# Fitting an antibody to a Clostridium DUF2922 protein

A lysine sits at the end of a helix in our target, a DUF2922 domain-containing protein from Clostridium. On one side of it lie the leucines and isoleucine of the helix, and on the other runs a loop that mixes hydrophobic and acidic side chains. Our binder is an antibody Fv, the paired variable domains of a heavy and a light chain.

The target sequence: MEYTLAMNFLTESGLKTTLSVSGVKTSLTKDEVNALMDIVISKNIFETNSGDLVKKAGAQLTQRQVTKFDVA

The starting antibody: VH: EVQLVESGGGLIQPGGSLRLSCSASEFTPNILAGTWVRQAPGKGLEWVSIIILGGLIFYADSVKGRFSISRDDSRNTLYLQMNSLRAEDTAVYYCAREEYDGGSPSYGFRYQIWGQGTMVTVSS VL: QSALTQPPSASGSPGQSVTISCTGTRSDSRITRYASWYQQHPGKAPKLIISESPNPPSGVPARFSGSKSGNRASLTVSGLQTEDEADYYCSSSVGGRPGEVFGTGTKVTVL

Co-folded model of the target and the binder:
């Protein structure tokens, strides 16, 4: 099982962009996600052609599960 | 005051592996960022890798695919696994950190706490 | 190779001021947003002396100050003392790459 966090941001020009992180812990809280997104903005980790990331625009955590069936 | 101590350096031949450790003198549960910075003899500082609160991990292009950063929160210890070592990896390796005080993060990283470094020599 | 370029050396007599520049390349530098400065004495770890504020953090002498304008950041050491003889590195970020970069370094000599 693998969890993926998708974090949506607005750039300085108002365009939406998404940063995705795979393999995150299964017990992420809203406060932890907020803190991480605040760090991404304040530490200037990513820059785009449409400017820096300046605003949080949502996030989602996705779980993928695969069940295999042995069908002869 | 938190003190950082690196260990695990030494002499290794090209293609070998080493695991560096960075231990803190006391437990600090809210680390904003832990980073490795290296300095080849007589050269400047070169950022290597960072692990950020929430598990975000980044690497310099020169080490991506060969080095792996990790944390053990229960031991308050930062690690750097170095595989497929090359002569150009020869350097003093420093760990450093920025602590998270629960307020708004500052603009830019502030590495307030540094270890004294551990020497890695890659030589045939 | 560094996105941040510093003069290799600077010098001054005790009591004088020394200013060190840090200049970003056009395509890679975000020095317009922030610049930090680290001091390193021989055989020692780097020490943070200037962050996003022009004033030094607690525990760093007030004679250190930072400024920036355009793609250039500056560190000024006023009232130069012999213990200020060290290497100085600026740091910032570059576009499209995570993490920080360090400048090429400046050796300050006290005459």
């Amino acid at each position: 099982m693998e969890y993926t966090l998708a974090m949506n941001f607005l750039t300085e020009s108002g365009l939406k962009t998404t940063l995705s992180v795979s393999g995150v812990k299964t017990s992420l809280t809203k406060d932890e996600v907020n803190a991480l997104m605040d760090i991404v903005i304040s530490k200037n980790i990513f820059e785009t052609n449409s400017g820096d990331l300046v605003k949080k625009a949502g996030a989602q955590l996705t779980q993928r599960q695969v069940t295999k069936f042995d069908v002869a | 005051e938190v003190q950082l101590v690196e260990s695990g350096g030494g002499l290794i031949q090209p293609g070998g592996s080493l695991r560096l450790s960075c231990s803190a003198s006391e437990f600090t549960p809210n680390i904003l960022a832990g980073t490795w910075v290296r300095q080849a003899p007589g050269k400047g500082l070169e950022w290597v890798s960072i692990i950020i609160l929430g598990g975000l991990i980044f690497y310099a292009d020169s080490v991506k695919g060969r080095f792996s950063i990790s944390r053990d929160d229960s031991r308050n210890t930062l690690y750097l696994q170095m595989n497929s070592l090359r002569a150009e990896d020869t350097a003093v390796y420093y760990c450093a950190r920025e602590e998270y005080d629960g307020g708004s993060p500052s603009y830019g990283f502030r590495y307030q706490i540094w270890g004294q470094g551990t020497m890695v020599t890659v030589s045939s | 190779q560094s996105a941040l370029t510093q003069p290799p050396s600077a010098s001054g007599s005790p009591g004088q001021s020394v200013t060190i520049s840090c200049t970003g390349t056009r395509s890679d530098s975000r020095i317009t947003r922030y610049a930090s400065w680290y001091q390193q004495h021989p055989g020692k770890a780097p020490k943070l002396i200037i962050s996003e504020s022009p004033n030094p953090p607690s525990g760093v002498p007030a004679r250190f100050s930072g400024s920036k304008s355009g793609n250039r950041a500056s560190l000024t050491v006023s009232g130069l003392q012999t213990e200020d003889e060290a290497d100085y590195y600026c740091s910032s970020s570059v576009g499209g790459r995570p993490g920080e970069v360090f400048g090429t370094g400046t050796k300050v000599t006290v005459l």

Every verdict on binding here is computed from a predicted structure, so neither structures nor outcomes are measurements. Numbering runs sequentially along each chain, with no antibody scheme. Antibody residues are marked heavy or light, and all others belong to the target.

At the start, that lysine, Lys43, forms a salt bridge with heavy Glu98 and hydrogen bonds with heavy Ser106 and heavy Gly108, while heavy Phe109 rests against it. All belong to the CDR-H3 loop. CDR-H2 meets the target's hydrophobic Val21, Ile39 and Phe46, and the arginines of CDR-L1 pair with Glu47 and Asp52.

In each round, a script makes swaps in the incumbent, the best design so far.

## 1. What do heavy I52F and light Y34Q do?

Predicted binding is about the same, and the starting design stays. In CDR-H2, heavy Ile52 only grazes the target, whereas the larger phenylalanine settles against Ile39 and Ile45. However, heavy Leu32 loses Lys43 and heavy Leu53 loses Ile39, so gains and losses may cancel. Light position 34 stays peripheral with either side chain.

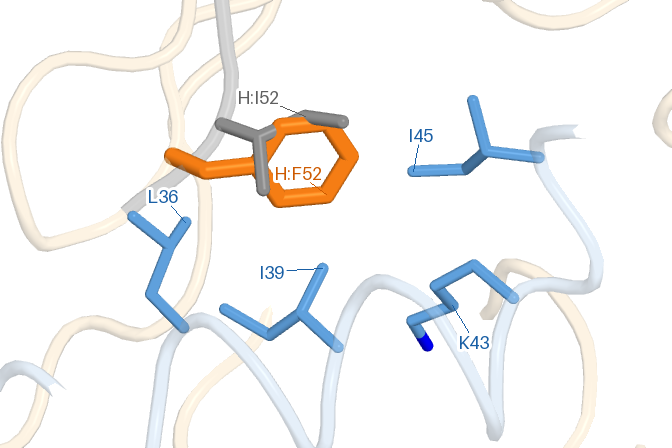
Heavy I52F near Leu36, Ile39, Lys43 and Ile45, with the old side chain gray, the new one orange and target residues blue. In every panel, a dashed line is a polar contact in that particular model; only those that persist from model to model count as bonds in the text.

## 2. How do light R30K and light R33K fare?

The variant is expected to bind about as well as the incumbent, which remains. Light position 30 trades its salt bridge with Glu47 for one with Asp52 and a contact with Asn44, while light position 33 keeps its bridge to Asp52. Heavy Ser106 loses a hydrogen bond to Lys43. Lysine preserves the positive charge, which is probably what this acidic loop mainly needs.

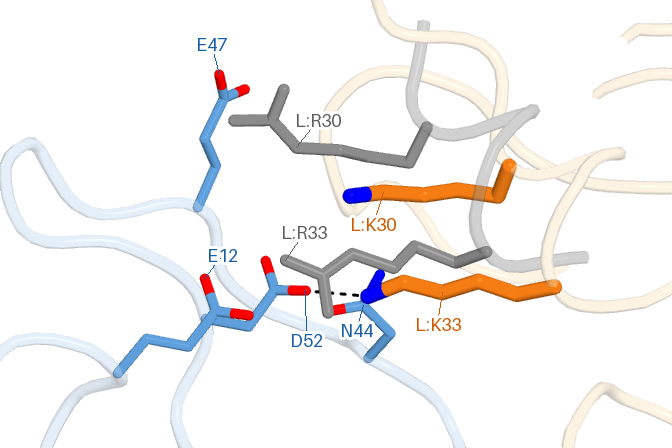
Light R30K and light R33K with target Glu12, Asn44, Glu47 and Asp52.

## 3. What comes of heavy Y107W and light G96D?

The prediction is essentially unchanged, and neither swap is kept. The tryptophan in CDR-H3 retains the tyrosine's contact with Asn44 but not Ser42, and the aspartate in CDR-L3 only brushes Leu19 and Phe46. Other adjustments seem to balance: heavy Leu53 reaches Ala35, for example, while heavy Pro105 leaves Ile39.

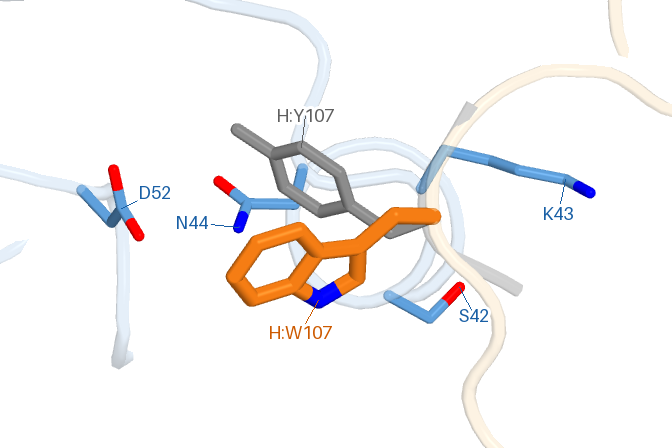
Heavy Y107W near target Ser42, Lys43 and Asn44, with the old binder laid onto the new pose.

## 4. Where do heavy Y100L and heavy P105N lead?

They give a comparable predicted binder, so the incumbent stands. Heavy Tyr100 hardly reaches Ala35, and leucine there finds no steady partner. Heavy Pro105 lies against Asp38, Ile39 and Ser42, of which asparagine keeps only Ser42. This suggests that these CDR-H3 side chains carry little of the interface.

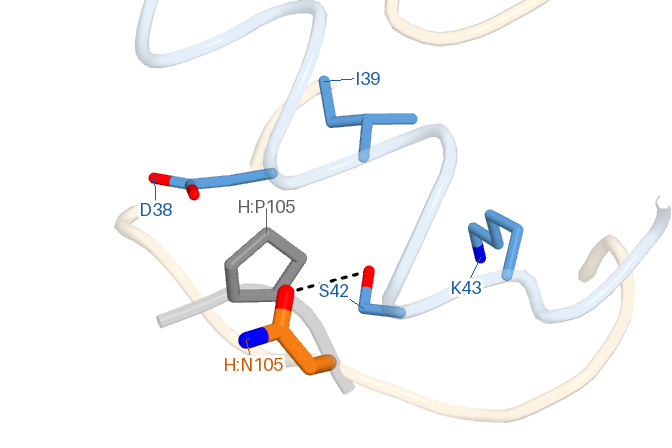
Heavy P105N beside target Asp38, Ile39, Ser42 and Lys43.

## 5. What happens with heavy F109N and light P98Y?

This is a poorer predicted binder, and it is dropped. In the incumbent, heavy Phe109 covers Lys43 and Ile45, while light Pro98 of CDR-L3 skims Ile45. The variant cannot be placed reliably on the target, so its contacts are unknown. A small polar residue may be a poor substitute for the ring, or the tyrosine may crowd the interface.

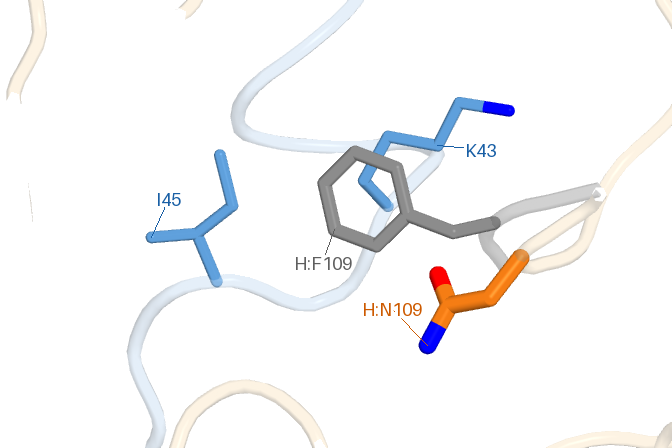
Heavy F109N near target Lys43 and Ile45, with the variant laid onto the earlier design's pose.

## 6. What about heavy I52Q and heavy S106T?

The result is expected to be a weaker binder and is set aside. Its modelled position is uncertain, leaving only the old contacts as a guide. Glutamine brings a polar group near hydrophobic Leu36, Ile39 and Ile45, where phenylalanine is tolerated. Threonine adds a methyl group that could disturb the hydrogen bonds from heavy Ser106 to Lys43.

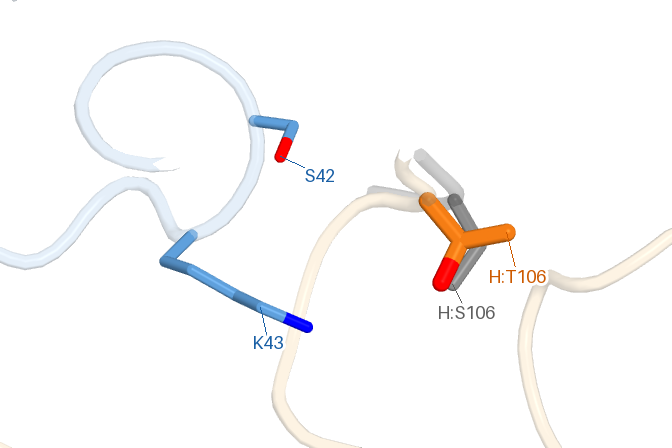
Heavy S106T beside target Ser42 and Lys43.

## 7. How do heavy E98Q and heavy G108Y play out?

They make a poorer predicted binder, and the incumbent stays. Glutamine lacks the charge behind heavy Glu98's salt bridge to Lys43. Tyrosine adds bulk at heavy Gly108, whose backbone hydrogen-bonds to the same lysine. Either could upset the fit, though there is no trustworthy pose to confirm it.

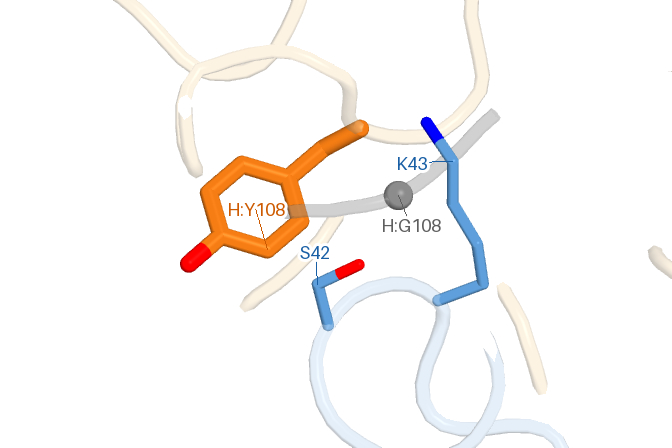
Heavy G108Y near target Ser42 and Lys43, with the variant laid onto the earlier design's pose.

## 8. What do heavy G54L and light G95K do?

This variant is expected to be a much stronger binder and becomes the incumbent. Heavy Gly54 in CDR-H2 scarcely reaches Leu36, but leucine nestles against Leu28, Glu32 and Leu36. Its neighbor, heavy Leu53, also gains Ala35 and Leu36. In CDR-L3, light Lys95 lies along Glu47, which the glycine only grazes.

Burying more of the helix's hydrophobic face is a plausible benefit, as is placing a positive side chain by the acidic loop. Because the swaps arrive together, neither can take sole credit.

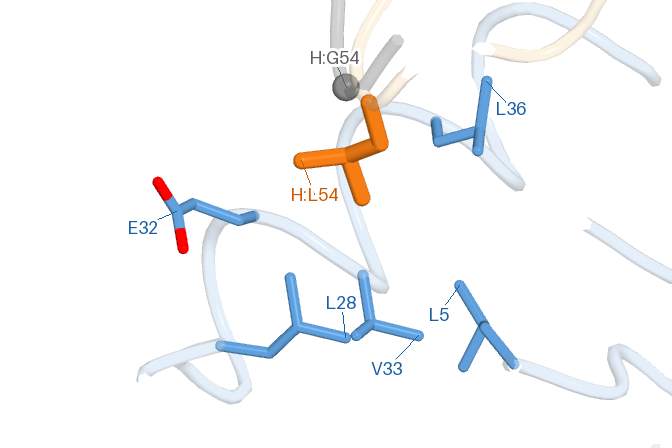
Heavy G54L among target Leu5, Leu28, Glu32, Val33 and Leu36.

## 9. What follows from heavy L53P and heavy P105I?

The pair yields a poorer predicted binder and is discarded. Heavy Leu53 spans Ala35, Leu36 and Ile39, whereas proline holds only Ile39. Heavy Ile105 keeps its predecessor's contacts and adds Lys43, but light Arg33 loses a hydrogen bond to Asn44. Thinner coverage of the helix may outweigh the added contact.

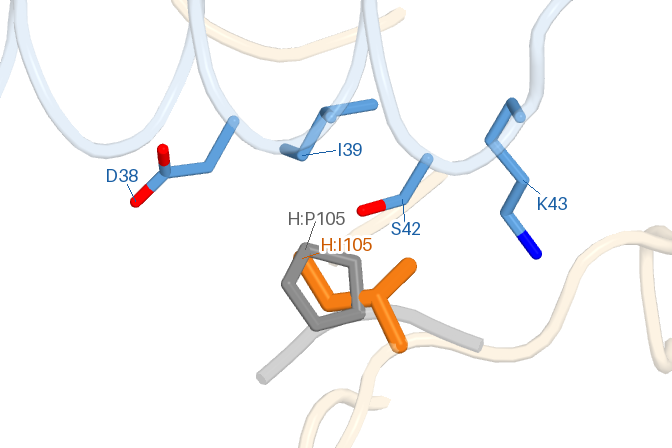
Heavy P105I beside target Asp38, Ile39, Ser42 and Lys43.

## 10. How do heavy L54G and light R30K fare?

The design is expected to be a far weaker binder, so the incumbent holds. Returning heavy position 54 to glycine gives up Leu28, Glu32 and Leu36, and heavy Leu53 lets go of Ala35 and Leu36. Light Lys30 keeps the arginine's bridge to Asp52 but not its bonds to Asn44 and Glu47. Since light R30K is tolerated in round 2, the missing leucine is the likelier cause, although the background differs.

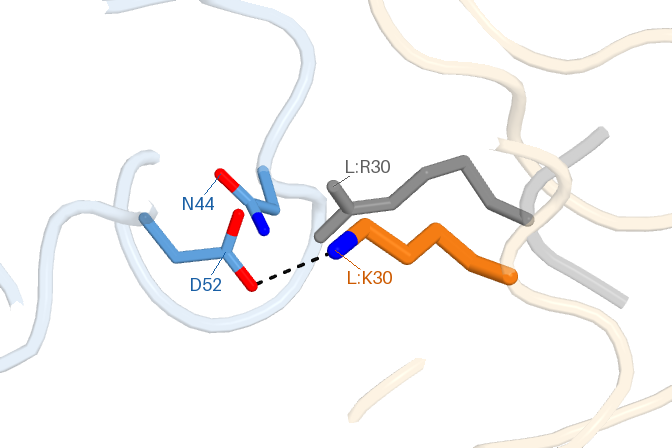
Light R30K near target Asn44 and Asp52, with the old binder laid onto the new pose.

## 11. What comes of heavy S106K and heavy F109H?

A much poorer predicted binder results, and both swaps are dropped. Heavy Ser106 hydrogen-bonds to Lys43 and heavy Phe109 leans on Lys43 and Ile45, but neither replacement keeps a steady contact. The antibody shifts, and heavy Leu53 loses Ala35 and Leu36. The new lysine may be repelled by the target's own, and histidine may be too polar to replace phenylalanine.

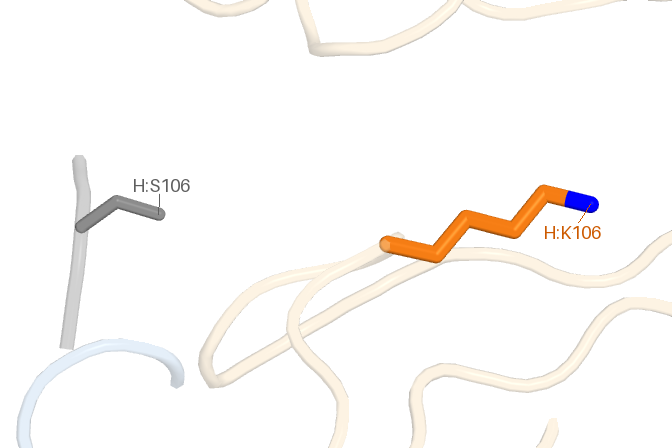
Heavy S106K, with the old binder laid onto the new pose and no target residue near enough to draw.

## 12. Where do heavy L53G and light R30V lead?

This version is expected to be a much weaker binder and is not kept. Without a side chain, heavy position 53 goes from covering Ala35, Leu36 and Ile39 to brushing Leu36. Short, uncharged light Val30 loses the arginine's bonds to Asn44, Glu47 and Asp52. Hydrophobic packing and charge pairing disappear together, so their costs cannot be separated.

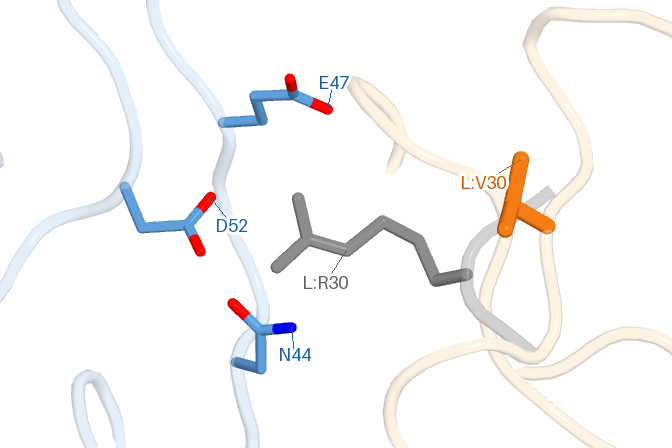
Light R30V with target Asn44, Glu47 and Asp52.

## 13. What happens with heavy L56Y and light P98N?

The variant is a far poorer predicted binder, leaving the incumbent in place. Heavy Leu56 in CDR-H2 touches both Val21 on a strand and Leu36 on the helix. Tyrosine keeps Val21 and adds Met7 and Phe46, but it loses Leu36, as does heavy Leu53. Light Asn98 gives up the proline's faint contact with Ile45 and Phe46. The bulky ring may nudge CDR-H2 off the helix, or removing proline may loosen CDR-L3.

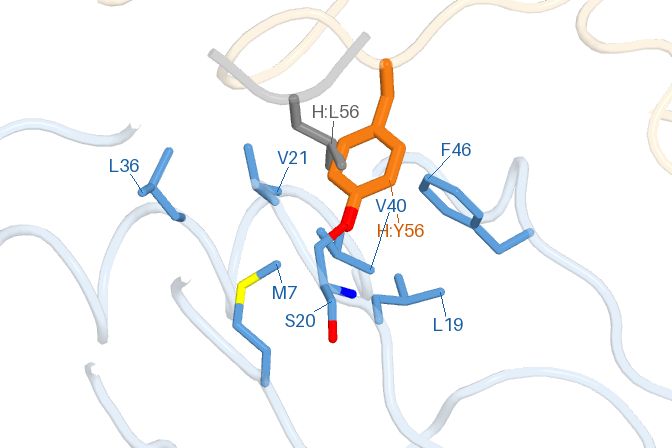
Heavy L56Y among target Met7, Val21, Leu36 and Phe46.

## 14. What about heavy L32I and light R33K?

This is a better predicted binder, and it takes over as incumbent. In CDR-H1, heavy Ile32 keeps the leucine's contact with Ile39 but not Lys43. Light Lys33 retains the bridge to Asp52 and loses the hydrogen bond to Asn44.

The gains appear elsewhere, as backbone-to-backbone hydrogen bonds join heavy Gly108 to Lys43 and light Gly96 to Glu47. One or both of these conservative swaps may let neighboring loops settle more closely.

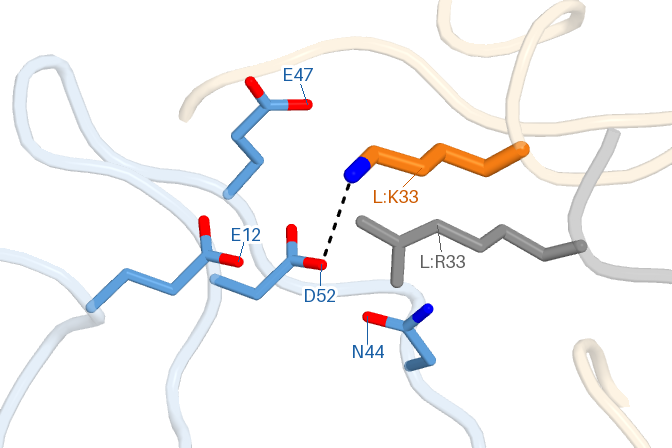
Light R33K with target Glu12, Asn44, Glu47 and Asp52.

## 15. How do heavy L56M and light P98G play out?

The design is expected to be a far weaker binder and is set aside. In the incumbent, heavy Leu56 fits against Met7, Val21 and Leu36, and light Pro98 against Phe46. Methionine meets Phe46 instead, glycine only skims Ile45, and heavy Leu54 loses Leu28 and Glu32. Both replacements are more flexible, which may make them worse at holding the loops against this hydrophobic surface.

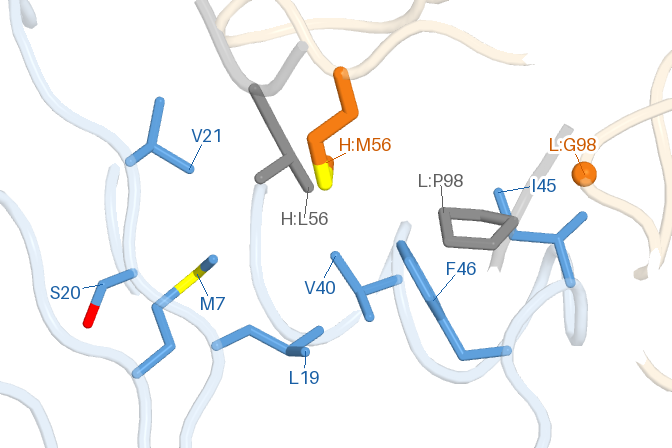
Heavy L56M and light P98G near target Met7, Val21, Ile45 and Phe46.

## 16. What follows from heavy Y107L and light R30G?

They produce a poorer predicted binder, and the incumbent remains. Heavy Leu107 loses the tyrosine's contact with Asn44 and hardly reaches Ser42. Light Gly30 offers nothing in place of the arginine's hydrogen bonds to Asn44 and salt bridges to Glu47 and Asp52. Both swaps withdraw from the same target loop, which probably explains the decline.

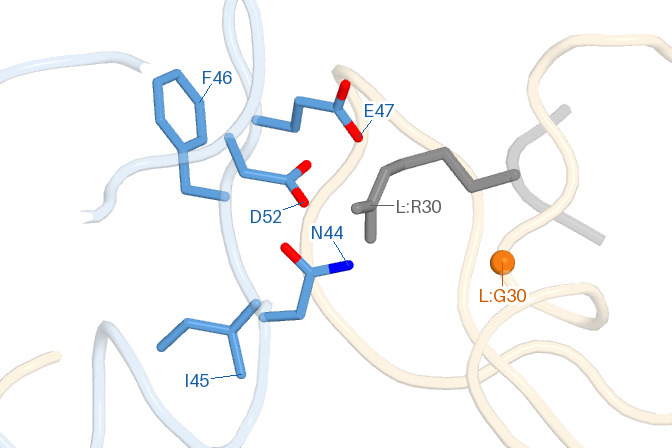
Light R30G beside target Asn44, Glu47 and Asp52.

## 17. What do heavy L53P and heavy L56M do?

The result is a much poorer predicted binder, and neither swap is kept. Heavy Pro53 again retains Ile39 while losing Ala35 and Leu36. Heavy Met56 keeps Val21 but exchanges Met7 and Leu36 for Phe46. A new salt bridge from light Lys33 to Glu12 apparently cannot make up for CDR-H2's retreat from the helix.

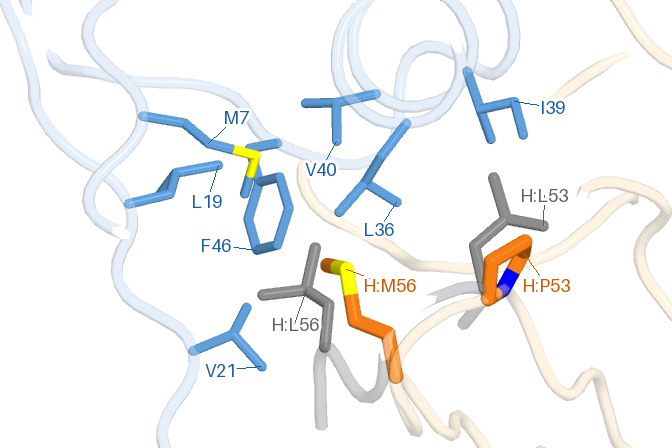
Heavy L56M and heavy L53P among target Met7, Val21, Leu36, Ile39 and Phe46.

## What does this target want from a binder?

The best design is the incumbent from round 14, which is expected to be a much stronger binder than the start. It carries heavy G54L and light G95K from round 8, plus heavy L32I and light R33K.

Its sequence: VH: EVQLVESGGGLIQPGGSLRLSCSASEFTPNIIAGTWVRQAPGKGLEWVSIIILLGLIFYADSVKGRFSISRDDSRNTLYLQMNSLRAEDTAVYYCAREEYDGGSPSYGFRYQIWGQGTMVTVSS VL: QSALTQPPSASGSPGQSVTISCTGTRSDSRITKYASWYQQHPGKAPKLIISESPNPPSGVPARFSGSKSGNRASLTVSGLQTEDEADYYCSSSVKGRPGEVFGTGTKVTVL

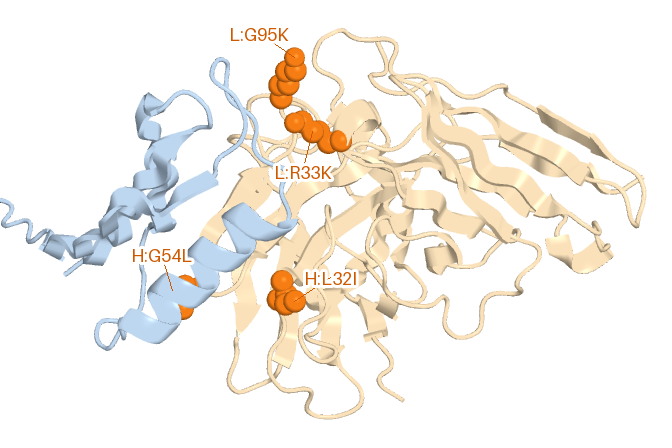
The final complex, with the target pale blue, the binder pale orange and side chains that differ from the start as orange spheres.

The predictions favor an aliphatic surface against the helix and nearby strands. Heavy Leu53, heavy Leu54 and heavy Leu56 converge on Leu36, while heavy Ile32 meets Ile39. Heavy Phe58 and light Pro98 extend the hydrophobic cover to Phe46.

Around Lys43, they favor an acid at heavy 98, glycine's accessible backbone at heavy 108 and a nonpolar ring at heavy 109, with heavy Tyr107 alongside on Asn44. Heavy Arg110 puts a like charge close to Lys43, a possible liability that remains untested. The acidic loop suits positive side chains at light 30, 33 and 95, with light Arg30 linking Asn44, Glu47 and Asp52.

Because every swap comes paired, advice on any single position is an inference. Still, the predictions argue against shrinking heavy 53 or 54, putting tyrosine or methionine at heavy 56, making heavy 109 polar, replacing light Pro98 or removing the charge at light 30. They favor a binder that covers Leu36, cradles Lys43 and meets the acidic loop with positive charge.